User: My target is a Streptomyces DipZ thioredoxin-like C-terminal domain-containing protein: MDDLTADRTPEAYLSNLRIRGCVGTPLVDDKPTAYSFPQGSLPLDKLSLDGTWTAGYEHFVAGPDARLAFAYRAKNANLVLAGTGKVTVFVNGETTRTIDVSGSPTLYRLTDDRSARNAHLELRLDEGLQAYAFTFG

My starting design is a 68-residue minibinder: VLVFVRKAGSKDLLPMDDEDIRAERDDDGRLHIRLRGVRDGDDVFVVYSDDDDGDYVRSISFRYRRRQ

Predicted starting complex, target first:
């Protein structure tokens, strides 16, 4: 893999059994918990939660006011989601799109740039949405 | 490549370990994915790239059936 993709953010599982690189409020397994984004900038390849989430072994479930932040390097960021609701996508502080989620686990493209770059992703997820894993391309 | 499997009789869709996944691209660019431990009746959800750069991430879902 050449240098344009050499430091691409690896896949990230949203599972209390496999999660790596989650910073901020320590994860609490299997029960609704209020999280807060950490102070300062988020390190590359790390994610954090804000609002209420249930961190399960299968997936993380969005509760009230759920937000997720991820500092990544890639051309595109993608998320496997299930349930019914909307996801609002912010890149580097700017709202870029709203995605309608429905049904069984499906891959949703959150960002799509011409070339790989470092970016700060923030998502606002409707309560009840189930998030399984990020992939980056 | 990510692979999630729902075992027959289970409600949970869980990620497959990387060591159980073999993905190879042939000369025509077709992706061949072999999965260890998938059984008849399991549901499989695969997330993959059309090329080595990962620019075109796609997914496919299917129920595994043993060939007759």
């Amino acid at each position: 893999m050449d240098d344009l993709t050499a430091d691409r953010t690896p896949e990230a599982y949203l599972s209390n059994l496999r999660i790596r690189g989650c910073v901020g409020t320590p994860l609490v397994d299997d029960k609704p918990t209020a999280y807060s984004f950490p102070q300062g900038s988020l390190p590359l390849d790390k994610l954090s939660l804000d609002g209420t989430w249930t961190a399960g072994y299968e997936h993380f479930v969005a509760g009230p006011d759920a937000r997720l932040a991820f500092a990544y390097r890639a051309k595109n960021a993608n998320l496997v989601l299930a349930g019914t609701g909307k996801v609002t996508v912010f890149v580097n502080g700017e709202t870029t799109r709203t995605i309608d989620v429905s049904g069984s686990p499906t891959l949703y493209r959150l960002t799509d740039d011409r070339s790989a770059r470092n970016a700060h992703l923030e998502l606002r997820l409707d309560e009840g949405l189930q998030a399984y894993a990020f992939t980056f391309g | 490549v990510l692979v999630f499997v729902r075992k027959a009789g289970s409600k949970d869709l869980l990620p497959m370990d990387d060591e159980d996944i073999r993905a190879e691209r042939d000369d025509d660019g077709r992706l061949h994915i072999r999965l260890r431990g998938v059984r008849d009746g399991d549901d499989v959800f695969v997330v993959y790239s059309d090329d080595d750069d990962g620019d075109y991430v796609r997914s496919i879902s299917f129920r595994y059936r043993r060939r007759q």

How does it sit?

Model: Binder strand residues Leu2, Phe4, Phe45, Val47 and Val57 cover a surface including target Tyr13, Val80, Leu107 and Tyr132. The binder loop from Asp12 to Asp17 meets target Arg18, Tyr57 and Glu58, while binder Asp55 forms a salt bridge with target Lys75. All structures and outcomes here are computed predictions, not measurements.

User: Binder Asp53 grazes target Thr5 and Arg8 from a loop. Does D53P improve affinity?

Model: No, predicted affinity is steady. Proline makes no lasting contact, so the aspartate probably contributes little. The starting design remains the parent, the best so far.

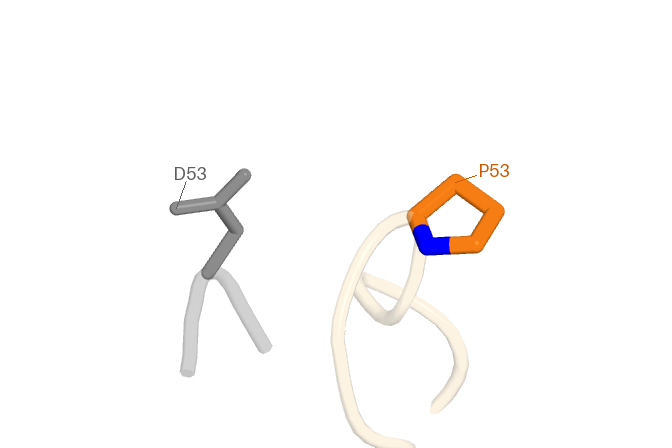
D53P, with the old side chain gray and the new orange; target residues, blue in close-ups, are too distant to appear. These views use one predicted model apiece and draw its polar contacts as dashes; the text goes by what most predictions agree on, which may be fewer bonds.

User: Binder Asp12 hydrogen-bonds to target Tyr57, Gly54 skims target Arg8, Asn76 and Gly137, and Asp55 pairs with target Lys75. Which way would D12R/G54Y/D55L move binding?

Model: Downward, the prediction suggests, with no reliable placement. Leucine cannot keep the salt bridge, which may matter, but any of these loop edits could contribute.

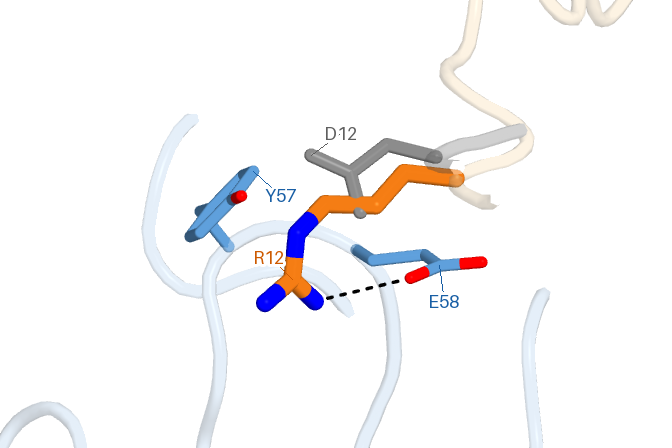
D12R beside target Tyr57 and Glu58.

User: On the binder's strands, Leu2 rests against target Glu11, Tyr13 and Thr135, while Val57 meets target Leu107 and Arg109, and Arg58 brushes that leucine. Is L2F/V57S/R58E a gain-of-binding variant?

Model: No, predicted binding falls sharply, and the pose is uncertain. Phenylalanine may crowd its site, and serine offers less nonpolar surface.

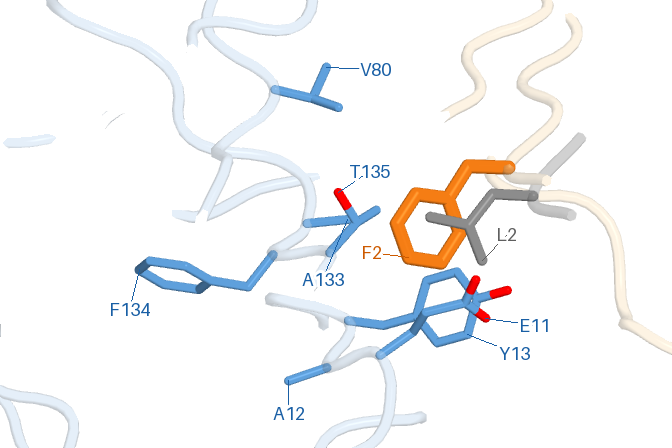
L2F among target Glu11, Tyr13, Val80 and Thr135.

User: Binder Leu13 lies against target Pro105 and Tyr132, its backbone bonded to target Glu58; Asp53 is peripheral. Is L13I/D53N worth synthesizing for tighter binding?

Model: No, it is predicted to bind far worse. No trustworthy pose emerges, but isoleucine's branching near the backbone may suit this loop poorly.

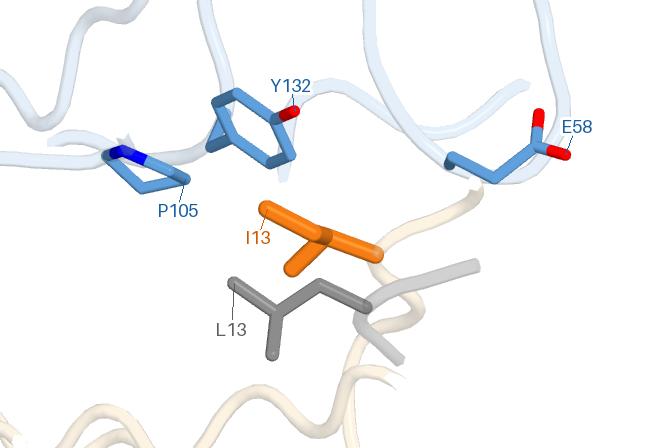
L13I with target Glu58, Pro105 and Tyr132.

User: Binder loop residue Tyr56 just reaches target Arg109. Can you tell me whether Y56D improves affinity?

Model: Yes, predicted affinity improves, and this becomes the parent. Asp56 also only grazes that arginine, and binder Val57 leaves target Leu107, so contacts don't explain the gain. Longer-range charge attraction is one possibility.

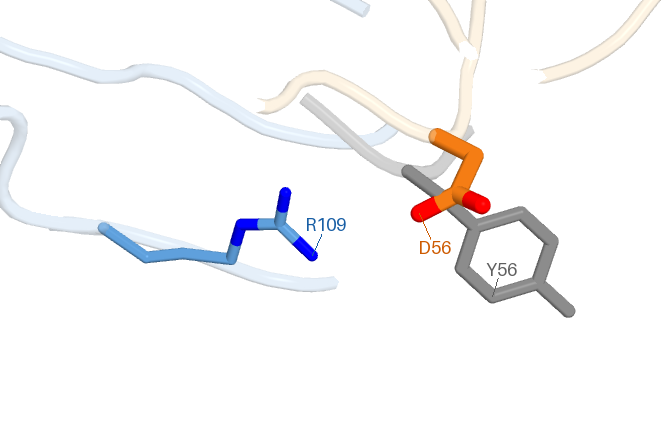
Y56D near target Arg109.

User: Binder Asp12 bonds to target Tyr57 beside negatively charged target Glu58, and Arg58 skims target Leu107. If the parent acquires D12V/R58H, where does binding go?

Model: Steeply downward in the prediction, without a dependable pose. Valine removes the like charge but also the side chain's hydrogen bonding, a possible cost that this round cannot separate from R58H.

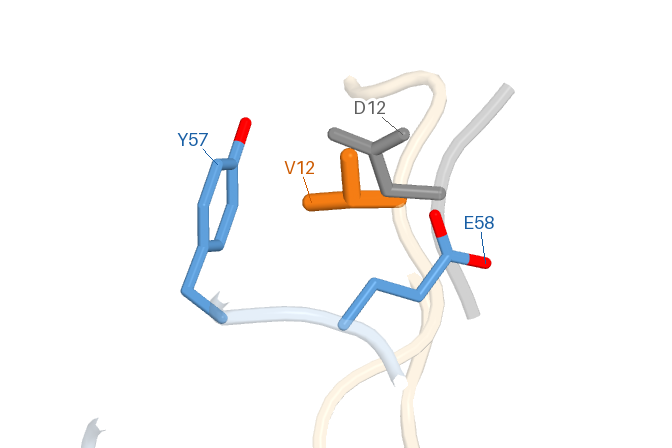
D12V beside target Tyr57 and Glu58.

User: Binder Phe45 covers target Val80 and Thr106, its strand neighbour Val47 covers target Leu107 and Thr135, and Asp56 lies near target Arg109. Does F45L/V47E/D56L gain binding?

Model: No, it loses much of its predicted binding and finds no convincing placement. Putting glutamate against a nonpolar patch is plausibly costly, as is giving up Asp56.

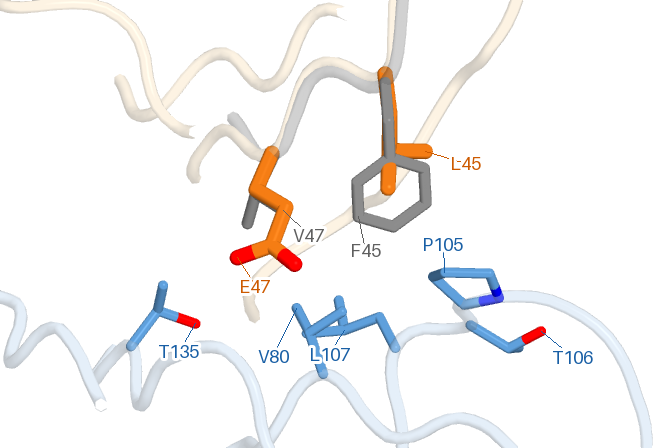
F45L/V47E overlaid on the earlier pose, with target Val80, Thr106, Leu107 and Thr135.

User: Binder strand residue Ser59 sits against target Leu107. Is S59N worth making?

Model: No, expect far weaker binding. Asn59 adds a hydrogen bond to that leucine's backbone, and other contacts appear, but binder Val47, Asp55 and Val57 lose contacts with target Thr135, Asn76 and Asn78, respectively. The larger side chain may force an unfavorable rearrangement.

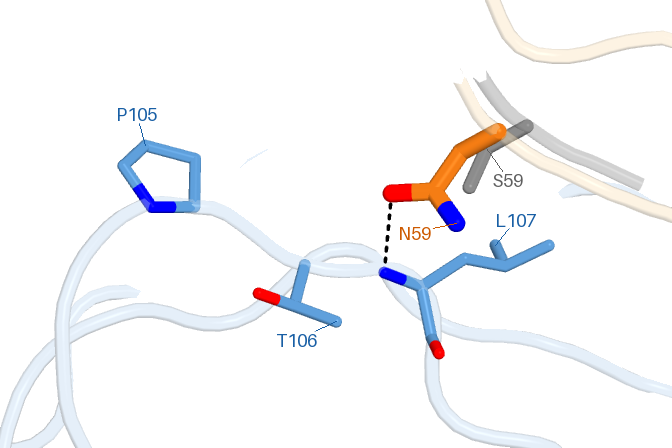
S59N with target Pro105, Thr106 and Leu107.

User: The binder's terminal Val1 hardly meets target Glu11. Does V1H improve affinity?

Model: No, computed affinity drops greatly and the pose becomes unreliable. Valine's faint contact doesn't explain this sensitivity.

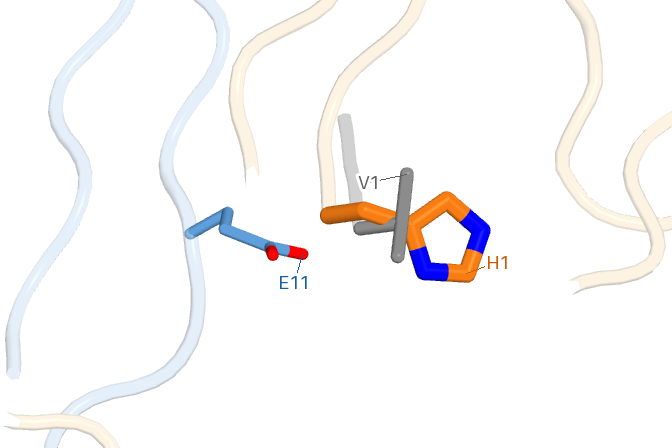
V1H near target Glu11.

User: Binder Leu2 contacts target Glu11, Tyr13 and Thr135; Leu13, target Pro105 and Tyr132; and Leu14, target Tyr57 and Glu58. Where would L2I/L13I/L14A take binding?

Model: Far downward, by prediction, with no settled pose. Alanine probably sacrifices packing, and L13I again accompanies a large loss, though neither is isolated.

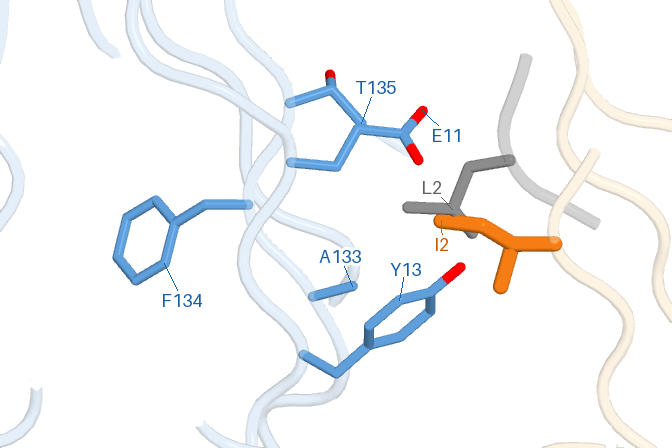
L2I among target Glu11, Tyr13, Ala133 and Thr135.

User: Binder Leu14 leans on target Tyr57 and Glu58, Phe45 on target Val80 and Thr106, and Ser59 on target Leu107. Should L14H/F45M/S59E count as gaining binding?

Model: No, modelled binding suffers badly. All three keep their packing partners, and His14 hydrogen-bonds to target Glu58. However, binder Asp12 and Leu13 lose their bonds to target Tyr57 and Glu58, so a disturbed loop may outweigh the additions.

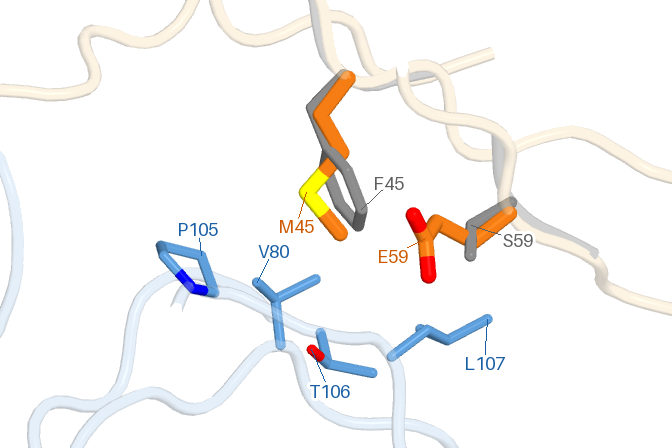
F45M/S59E with target Val80, Pro105, Thr106 and Leu107.

User: Binder Leu2 meets target Glu11, Tyr13 and Thr135, Asp53 now has a backbone hydrogen bond with target Arg8, and strand residue Ser61 has no stable partner. Is L2I/D53N/S61K worth synthesizing?

Model: Yes, likely: predicted binding improves, making this the parent. Ile2 and Asn53 preserve those contacts, while Lys61 hydrogen-bonds to target Ser104, Thr106 and the Pro105 backbone. Lysine's reach is a plausible explanation, although the edits come together.

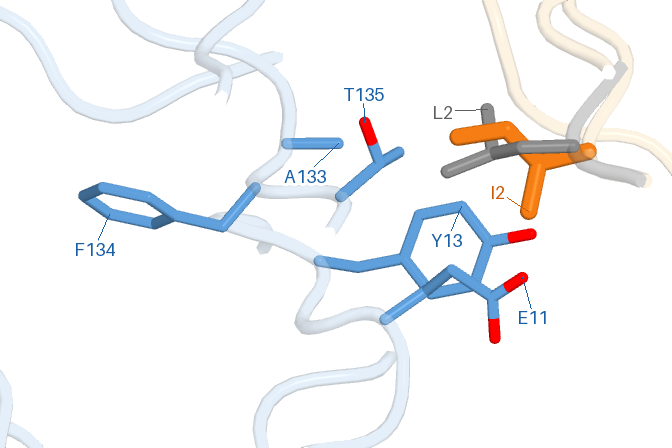
L2I beside target Glu11, Tyr13, Ala133 and Thr135.

User: Binder Asp12 still bonds to target Tyr57 near Glu58, and Phe45 covers target Val80 and Thr106. Does D12S/F45L improve affinity?

Model: Yes, computed affinity improves, and both edits join the parent. Ser12 hydrogen-bonds to target Tyr57 and Glu58, while Leu45 fits against target Val80 and Pro105. Serine may relieve repulsion while staying small and polar, unlike arginine or valine, but its share of the gain is unknown.

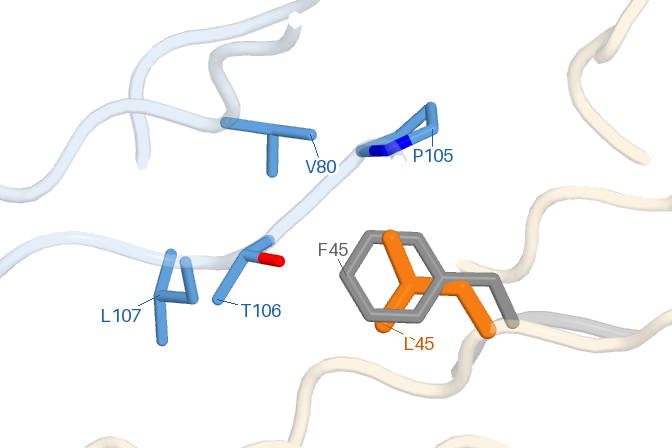
F45L with target Val80, Pro105, Thr106 and Leu107.

User: On the binder's strands, Ile21 has no lasting target contact and Arg58 brushes target Leu107. Which direction would I21M/R58G move binding?

Model: Downward, as modelled. Neither position gains contacts, but the binder shifts: Leu45 leaves target Val80, and Val47 moves there from target Thr135. Flexible glycine may loosen its strand, or methionine may alter the fold.

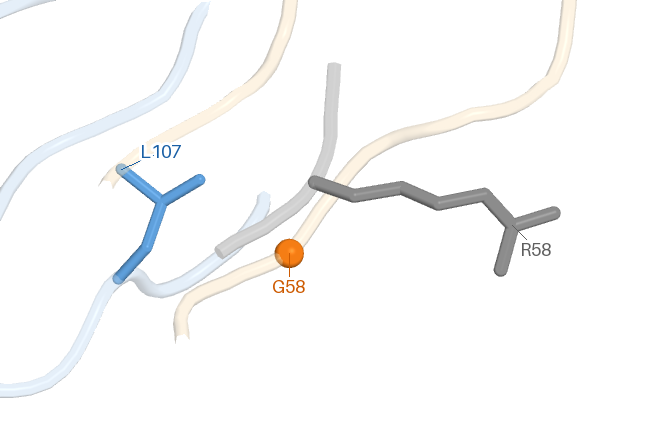
R58G near target Leu107.

User: Binder Ile2 lies against target Glu11, Tyr13 and Thr135, Ala23 lacks a steady partner, and Lys61 bonds to target Ser104 through Thr106. Is I2Y/A23I/K61S a gain-of-binding variant?

Model: No, a large loss is predicted, with the placement unresolved. Tyrosine may be too bulky, and serine is probably too short to keep lysine's bonds.

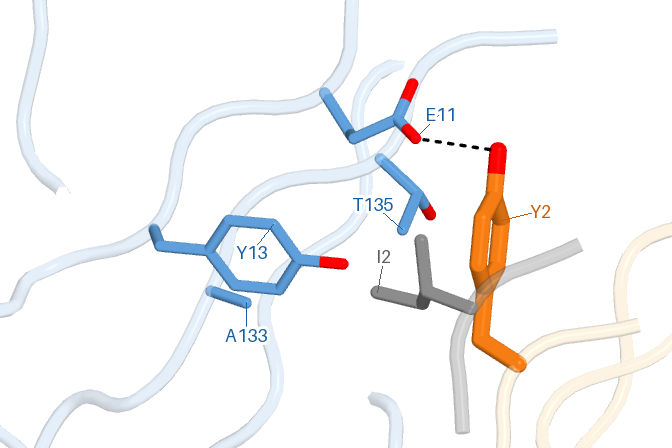
I2Y among target Glu11, Tyr13, Ala133 and Thr135.

User: Binder Pro15 rests on target Tyr13 and Arg18, Val47 on target Leu107 and Thr135, and Lys61 holds target Ser104 through Thr106. Is P15S/V47F/K61T worth making?

Model: No, expected binding is far worse. Ser15 hydrogen-bonds to target Arg18 and Phe47 spreads across target Val80 and Pro105 through Leu107, but Thr61 loses touch. The pose shifts, costing binder Phe4, Leu13 and Leu14 some packing, perhaps because the new ring displaces them.

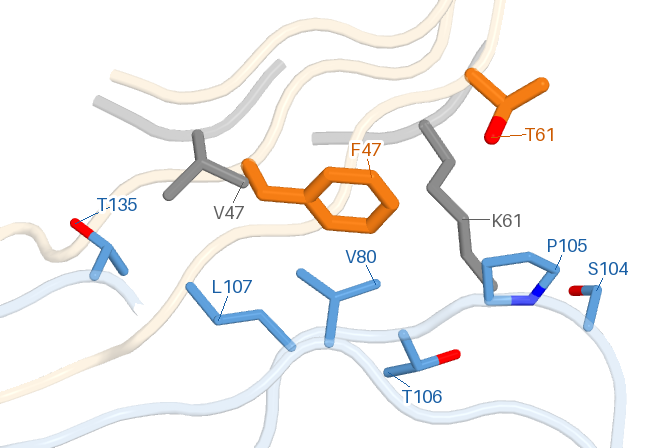
V47F/K61T with target Val80, Ser104 through Leu107, and Thr135.

User: Which design is best overall?

Model: The parent carrying L2I/D12S/F45L/D53N/Y56D/S61K, which has a confidently modelled interface and far better predicted binding than the start: VIVFVRKAGSKSLLPMDDEDIRAERDDDGRLHIRLRGVRDGDDVLVVYSDDDNGDDVRSIKFRYRRRQ

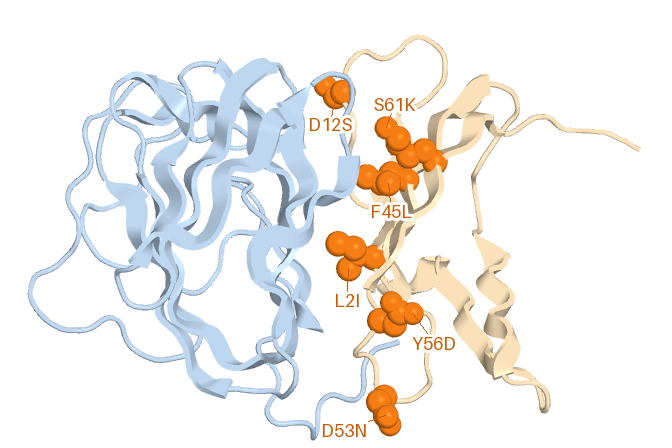
The final complex, target pale blue and binder pale orange, with changed side chains as orange spheres.

User: What does this target want from a binder?

Model: The predictions favor moderately sized nonpolar side chains at binder positions 2, 45 and 47, against target Tyr13, Val80, Leu107 and Thr135. Binder Phe4, never varied, adds aromatic packing, alongside loop residues Leu13, Leu14 and Pro15.

Around that core, they favor a small, neutral hydrogen-bonding residue at binder position 12, aspartate at 56, serine at 59 and a long donor such as lysine at 61. Binder Asp17 supplies a salt bridge to target Arg18, and Asp55 to target Arg8 and Lys75.

They disfavor histidine at binder position 1 and asparagine at 59, each tested alone. Combined edits more tentatively warn against aromatics at 2, bulk or charge at 47, replacing Leu13 or Leu14, and glycine at 58. An added hydrogen bond seems a poor trade when it unsettles the surrounding interface.